Biochemist: What is the target?

Structural biologist: A Nocardioides protein containing a heavy-metal-associated domain. The site is a helix, a neighbouring strand and nearby loops. All structures and binding effects here are computed, not measured.

Biochemist: The target sequence is MCTSCNCSTAGTQTIDISTPEAAQTWSEEFTLTGVTCGGCAGNVTDAVTNVEGVDRAEVDVARSTLTVHAPSAVPREAIAAAVSAAGYGMG

Our starting nanobody, numbered sequentially, is QVQLQESGGGLVQAGGSLRLSCAASGSSFIINLMGWYRQAPGKQRELVAHSKSNGSTRYADSVKGRFTISRDNAKNTVYLQMNSLKPEDTAVYYCNALAKDEGGIYTDYWGQGTQVTVSS

The predicted pose of the binder on its target:
């Protein structure tokens, strides 16, 4: 249950997030914990997008997953640290 | 909701320069990322450049060294300085912003596009 953000009935991310075809040759999916609503998803997205090397981050609340897109691999530890700093877990 | 207004497009001679602007407006929004995409007739849309809120930037290989993206966070405006333009740069240029609206969910917003035509 999300206790640090406004929960809304729109707990899903925008479905039609245009994934730019150019430039993204690396992506990886991670499991999140503590992300139960759209506000939580937004907080995680903010934190991960600011990680060096990350182009975009996508959070799926229903699946509790984070997908990271970048031109090359980003260290898992950097992503996990950003998620933890935002107040959430990454499995 | 967020609205994106592009400006600065038009006709320019090869070797010339053009500066695109895109201003984001609306109530209660936070922008994570702003950038430019382009689409030539019969071609797929491609990333030209983007600027994250932390200041990092990325460019398509085809425009590196010729185009510069810059951002004015106080005005929620992104600029694309296009130098040494080639006929191959002819396309509709779309502003893109990844912004968090009232629901707290990040959504991609797109401008209507501005035509850039580079003549020889």
């Amino acid at each position: 249950m999300c206790t640090s953000c406004n929960c809304s009935t729109a707990g899903t991310q925008t479905i039609d997030i245009s994934t730019p075809e150019a430039a993204q040759t690396w992506s990886e999916e991670f499991t999140l914990t503590g992300v139960t609503c759209g506000g939580c998803a937004g907080n995680v997205t903010d934190a991960v997008t600011n990680v060096e090397g990350v182009d975009r981050a996508e959070v799926d609340v229903a699946r509790s997953t984070l997908t990271v897109h970048a031109p090359s691999a980003v260290p898992r530890e950097a992503i996990a640290a950003a998620v933890s700093a935002a107040g959430y877990g990454m499995g | 909701q967020v609205q994106l207004q592009e400006s600065g497009g038009g006709l320019v001679q090869a070797g010339g320069s053009l500066r695109l602007s895109c201003a984001a407006s609306g109530s209660s929004f936070i922008i994570n990322l702003m950038g430019w995409y382009r689409q030539a007739p019969g071609k797929q849309r491609e990333l030209v450049a983007h600027s994250k809120s932390n200041g990092s930037t990325r460019y398509a290989d085809s425009v590196k060294g010729r185009f510069t993206i810059s951002r004015d966070n106080a005005k929620n405006t992104v600029y694309l300085q296009m130098n040494s333009l080639k006929p191959e740069d002819t396309a509709v240029y779309y502003c893109n912003a990844l912004a968090k609206d009232e629901g707290g969910i990040y959504t991609d917003y797109w401008g209507q596009g501005t035509q850039v035509t580079v003549s020889s």

Each variant is built on the best design so far, the reference. What about leucine 33 to asparagine, arginine 58 to valine, threonine 107 to tyrosine and aspartate 108 to glutamine?

Structural biologist: That scores below the start, which remains the reference. Neither has a reliable pose, so contacts cannot explain the difference.

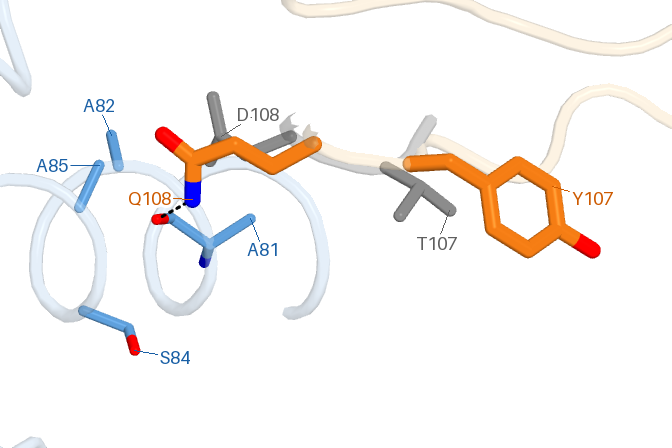
An overlay shows the swaps at binder positions 107 and 108 with target Ala81, Ala82, Ser84 and Ala85, with old side chains gray, new ones orange and target residues blue. Throughout, dashed lines are the polar contacts of just the one model drawn; some don't hold up in repeat predictions, and the text doesn't count them.

Biochemist: And histidine 50 to glutamine, serine 53 to alanine and arginine 58 to proline, in CDR2?

Structural biologist: They are predicted to impair binding, so we keep the start. Again the pose is too uncertain to say why.

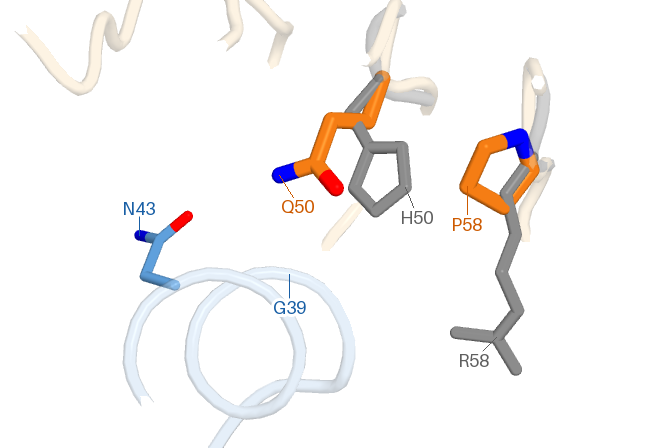
Binder Gln50 and Pro58 overlay the old residues, with target Gly39 and Asn43.

Biochemist: What about leucine 98 to phenylalanine and lysine 100 to arginine, in CDR3?

Structural biologist: Predicted affinity is higher, making this the reference. A credible pose emerges: binder Phe98 rests against target Arg56, while binder Arg100 lies over target Gly42 and forms a salt bridge with Asp46 on that helix. An aromatic face suits an arginine neighbour, and a long cation suits an exposed acid, but either swap could be responsible.

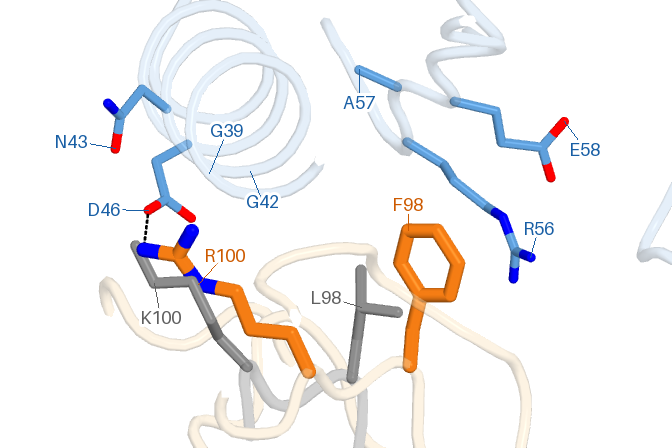
The swaps to binder Phe98 and Arg100 appear with target Gly42, Asp46 and Arg56.

Biochemist: Suppose we take asparagine 32 to glycine, leucine 33 to isoleucine, arginine 58 to lysine and phenylalanine 98 to leucine?

Structural biologist: That scores far below the reference and is discarded. No dependable pose remains. In the reference, binder Asn32 touches target Thr49, binder Leu33 and Phe98 meet target Arg56, and binder Arg58 pairs with target Asp55. Several supports change together, so none can be singled out.

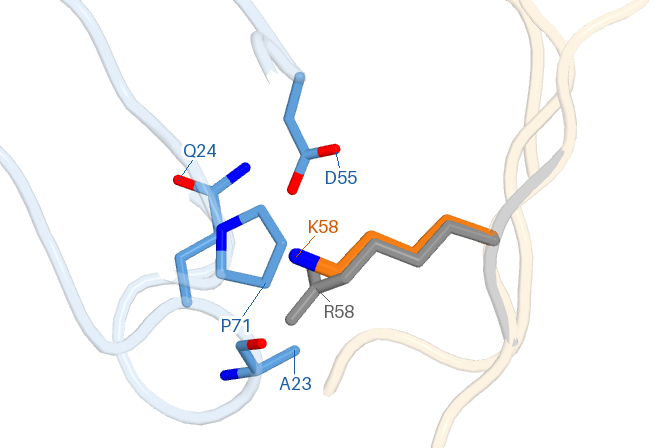
Binder arginine 58 to lysine is overlaid beside target Ala23, Gln24, Asp55 and Pro71.

Biochemist: How about isoleucine 105 to proline with tyrosine 106 to leucine?

Structural biologist: Predicted affinity is much lower, and the reference stands. Binder Ile105 ordinarily covers target Gly38, while binder Tyr106 lies along target Gly42, Thr45 and Asp46, hydrogen bonding to the acid. The variant has no trustworthy pose. Proline may distort the loop, though it is not tested alone.

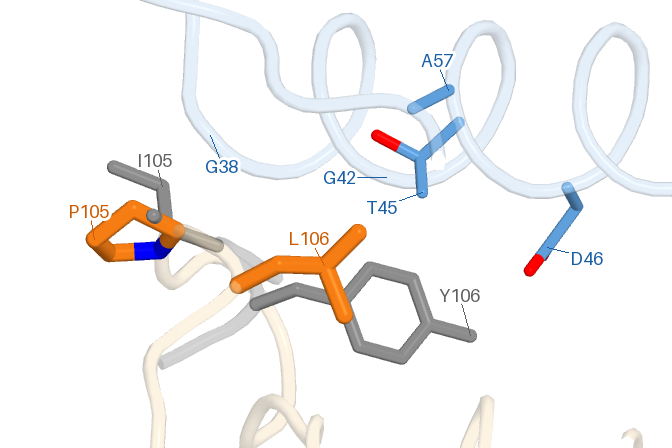
Binder Pro105 and Leu106 overlay the old residues near target Gly38, Gly42, Thr45 and Asp46.

Biochemist: And leucine 33 to isoleucine alone, in CDR1?

Structural biologist: It is superior by the score and becomes the reference. The side chain trades target Arg56 for Thr49 as the pose shifts. Hydrogen bonds appear from binder Asn32, Lys52 and Asn96 to target Asn50, the Val51 backbone and Arg56, respectively. Branching nearer the backbone may seat the nanobody better, although it cannot rescue the earlier combination that includes it.

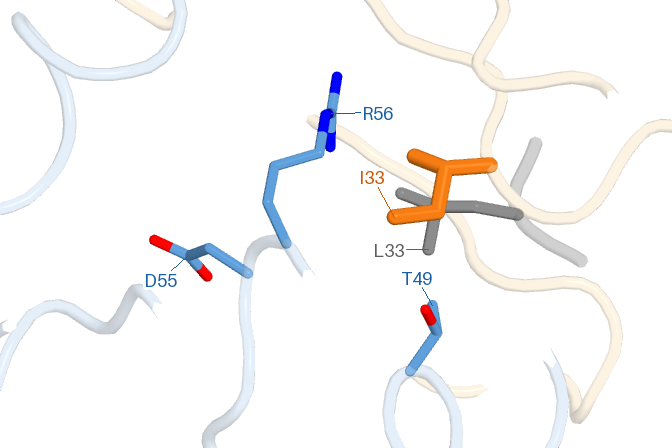
Binder leucine 33 to isoleucine is shown with target Thr49, Asp55 and Arg56.

Biochemist: What happens with arginine 58 to glycine, glycine 104 to glutamate and tyrosine 106 to histidine?

Structural biologist: The variant is far inferior by the score, so we drop it. Binder position 58 loses its salt bridge to target Asp55, and position 104 its backbone hydrogen bond to target Gly42. Binder His106 retains the bond to target Asp46, but the pose moves and CDR1 releases target Thr49.

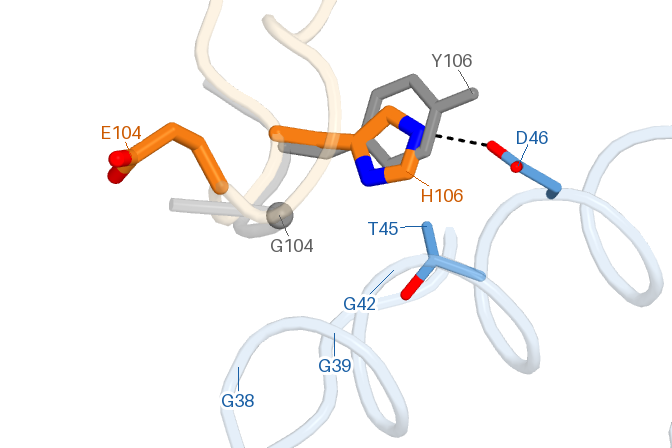
The swaps to binder Glu104 and His106 appear with target Gly38, Gly42, Thr45 and Asp46.

Biochemist: What about just arginine 58 to serine?

Structural biologist: This greatly impairs predicted binding, so arginine stays. Binder Arg58 pairs with target Asp55, leans on Pro71 and hydrogen bonds to the Ala23 backbone. Serine only grazes that aspartate, and hydrogen bonds to the target helix also disappear. Arginine's reach and charged tip probably anchor the whole pose.

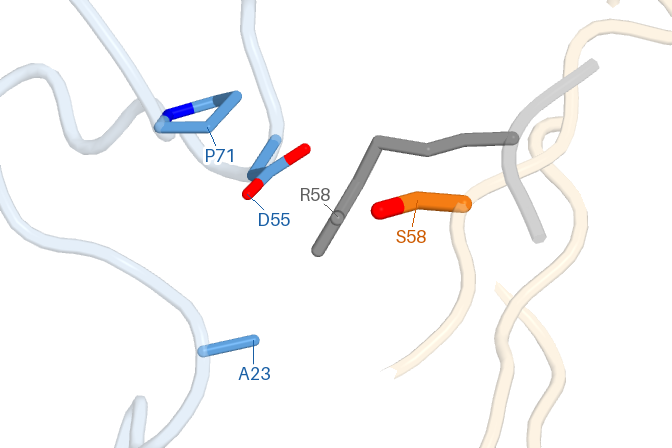
Binder arginine 58 to serine is shown with target Ala23, Asp55 and Pro71.

Biochemist: And phenylalanine 98 to histidine, arginine 100 to lysine and tyrosine 106 to glycine?

Structural biologist: Together they score far below the reference, which we keep. The pose becomes unreliable. Binder Phe98 normally spans target Thr45 and Arg56, while binder Arg100 and Tyr106 grip the helix around target Gly42 and Asp46. Smaller replacements plausibly leave too little surface against it.

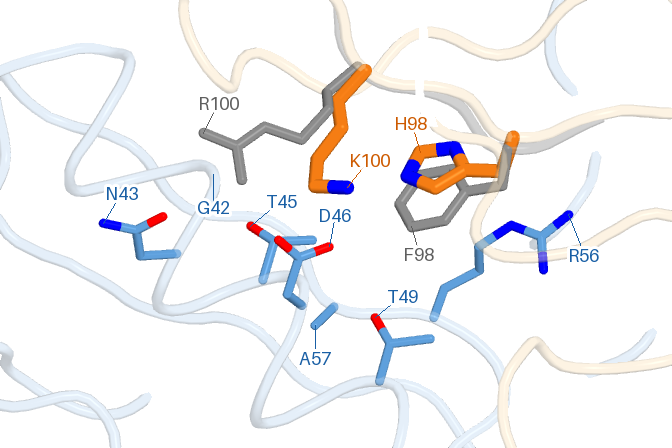
Binder His98 and Lys100 overlay the old residues near target Asn43, Thr45, Asp46 and Arg56.

Biochemist: How does asparagine 54 to lysine fare?

Structural biologist: Its predicted affinity is lower, so asparagine stays. Binder Lys54 still touches target Asn50 but loses the hydrogen bond to its backbone, and binder Gly104 loses its bond to target Gly42. New contacts elsewhere apparently fail to compensate. A short amide may fit here better.

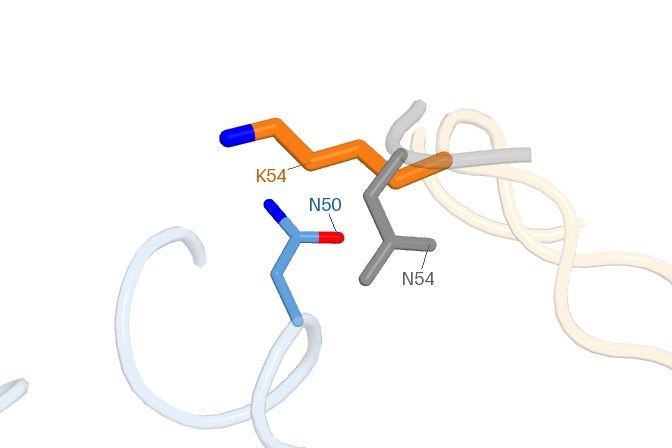
Binder asparagine 54 to lysine is shown beside target Asn50.

Biochemist: Consider asparagine 32 to lysine, serine 53 to aspartate, serine 56 to alanine and isoleucine 105 to tyrosine.

Structural biologist: These are predicted to improve binding, and all carry forward. Binder Lys32 keeps asparagine's contacts with target Thr49 and Asn50 and adds a salt bridge to Asp46. Binder Tyr105 extends from target Gly38 onto Ala41 and hydrogen bonds to the glycine's backbone. Such small residues leave room for a ring. Binder positions 53 and 56 make little or no contact, so the other swaps are likelier contributors, though none is isolated.

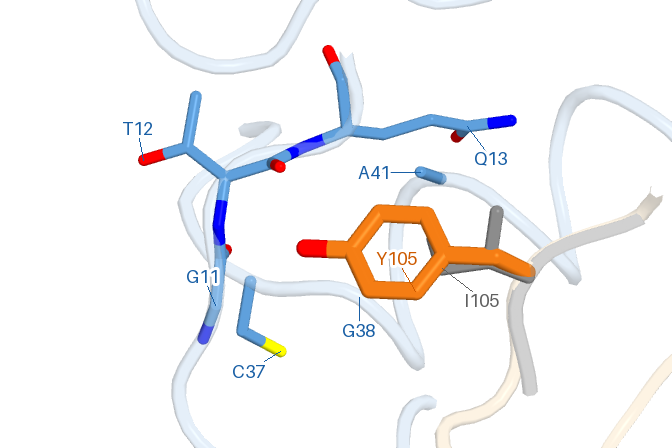
An overlay shows binder isoleucine 105 to tyrosine with target Cys37, Gly38 and Ala41.

Biochemist: What about phenylalanine 98 to asparagine, glycine 103 to glutamate and aspartate 108 to arginine?

Structural biologist: That is inferior by the score and is set aside. Binder Asn98 gives up the ring's contacts with target Thr45 and Arg56. Binder Asp108 pairs with that arginine, whereas Arg108 brings a like charge close. Those changes seem to outweigh binder Arg108's salt bridge to target Glu21 and binder Glu103's backbone bond to target Gly39.

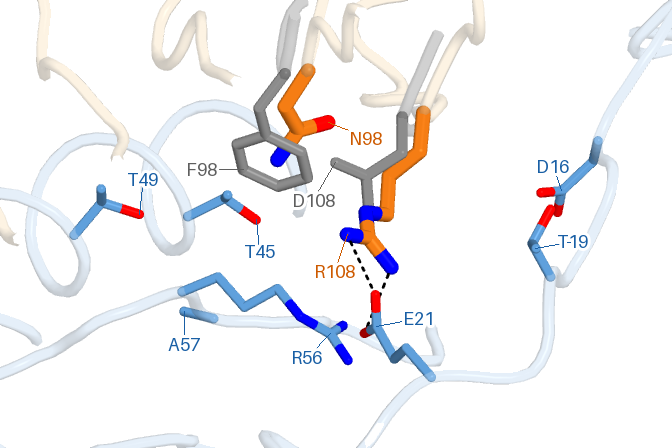
The swaps to binder Asn98 and Arg108 appear with target Glu21, Thr45 and Arg56.

Biochemist: And asparagine 54 to lysine, asparagine 96 to leucine, arginine 100 to lysine and aspartate 108 to serine?

Structural biologist: Predicted affinity is far lower, and the reference holds. Binder positions 96 and 108 both lose target Arg56. Binder Lys100 pairs with target Asp46, but binder Lys32 no longer does, and arginine's hydrogen bonds to target Gly39 and Asn43 vanish. Binder Lys54, already unfavorable alone, touches target Asn50.

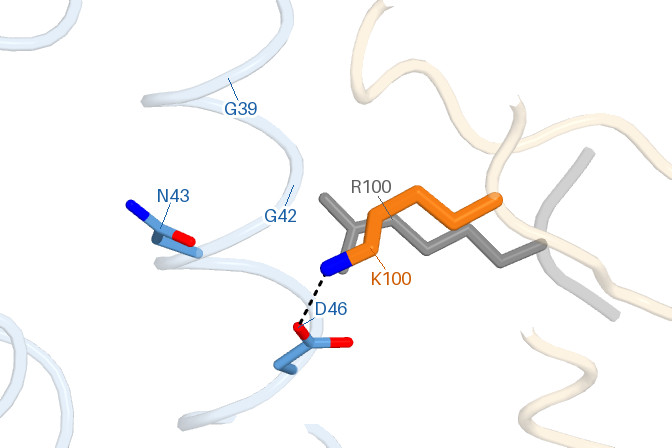
Binder arginine 100 to lysine is shown with target Gly39, Gly42, Asn43 and Asp46.

Biochemist: What of glycine 103 to alanine, tyrosine 105 to phenylalanine and tyrosine 106 to leucine?

Structural biologist: This scores above the reference and replaces it. Binder Phe105 gives up a hydrogen bond but reaches hydrophobic target Val61 as well as Gly38 and Ala41. Binder Leu106 covers the same stretch of helix as tyrosine without bonding to target Asp46, and binder Ala103 only brushes the surface. Neither hydroxyl seems essential, which casts more suspicion on proline in the earlier Leu106 variant.

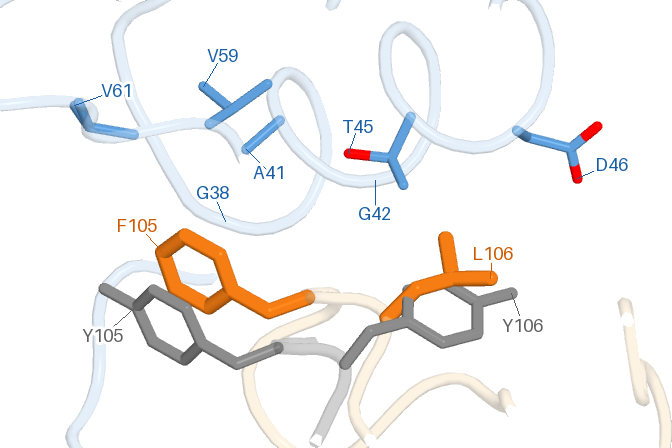
The swaps to binder Phe105 and Leu106 appear with target Gly38, Ala41, Thr45, Asp46 and Val61.

Biochemist: Suppose we take asparagine 54 to leucine, arginine 58 to methionine, aspartate 101 to tyrosine and alanine 103 to glutamine?

Structural biologist: That is predicted to impair binding severely, so none is kept. The pose is unresolved. Of the replaced residues, only binder Arg58 has substantial contacts, and methionine cannot reproduce its salt bridge to target Asp55, making that swap the main suspect.

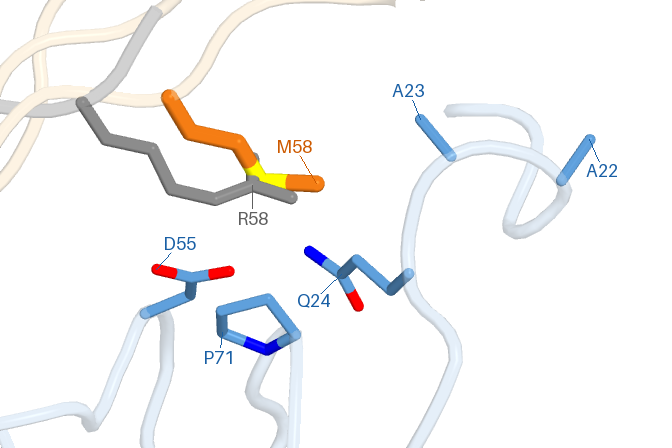
Binder arginine 58 to methionine is shown with target Ala23, Asp55 and Pro71.

Biochemist: And isoleucine 33 to valine, arginine 58 to lysine and phenylalanine 98 to leucine?

Structural biologist: It scores far below the reference, which stays. Though conservative, these swaps shrink the side chains meeting target Thr49, Asp55 and Arg56, and no convincing pose survives. Keeping the charges is apparently not enough.

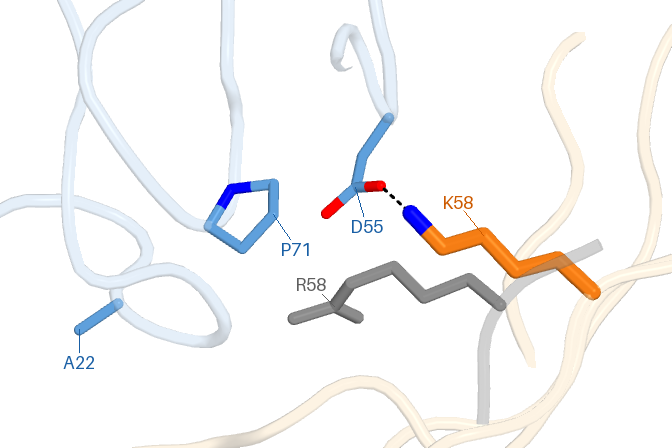
Binder arginine 58 to lysine is shown with target Ala22, Asp55 and Pro71.

Biochemist: Which design is best overall?

Structural biologist: The reference that introduces Ala103, Phe105 and Leu106. It scores far above the start and has a confidently predicted interface. Its sequence is QVQLQESGGGLVQAGGSLRLSCAASGSSFIIKIMGWYRQAPGKQRELVAHSKDNGATRYADSVKGRFTISRDNAKNTVYLQMNSLKPEDTAVYYCNAFARDEAGFLTDYWGQGTQVTVSS

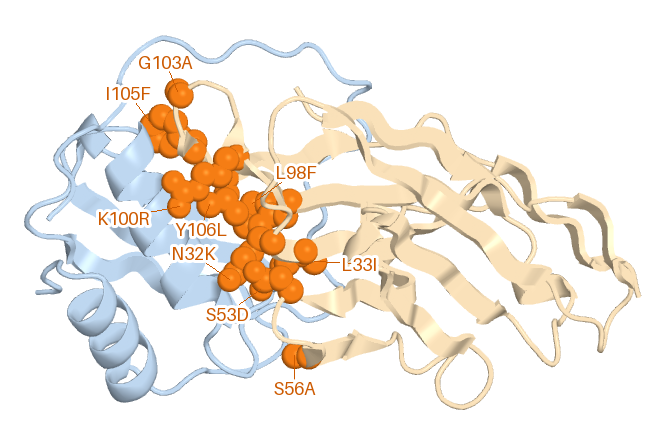
The final complex shows the target in pale blue, the binder in pale orange and side chains differing from the start as orange spheres.

Biochemist: So what does this target want?

Structural biologist: Along its helix, the predictions favor long cationic and hydrophobic side chains: binder Lys32 against target Asp46, Ile33 against target Thr49, Arg100 hydrogen bonding to target Gly42 and Asn43, and Phe105 and Leu106 covering the small residues nearby. On the strand, they favor binder Arg58 opposite target Asp55, and they surround target Arg56 with the binder's aromatic Phe98, polar Asn96 and acidic Asp108.

Single swaps support Ile33, Arg58 and Asn54; the other preferences are inferred from combinations. The predictions argue against replacing binder Arg58 or lengthening Asn54 to lysine and, less certainly, against shrinking Phe98, putting proline at 105 or placing a positive charge at 108.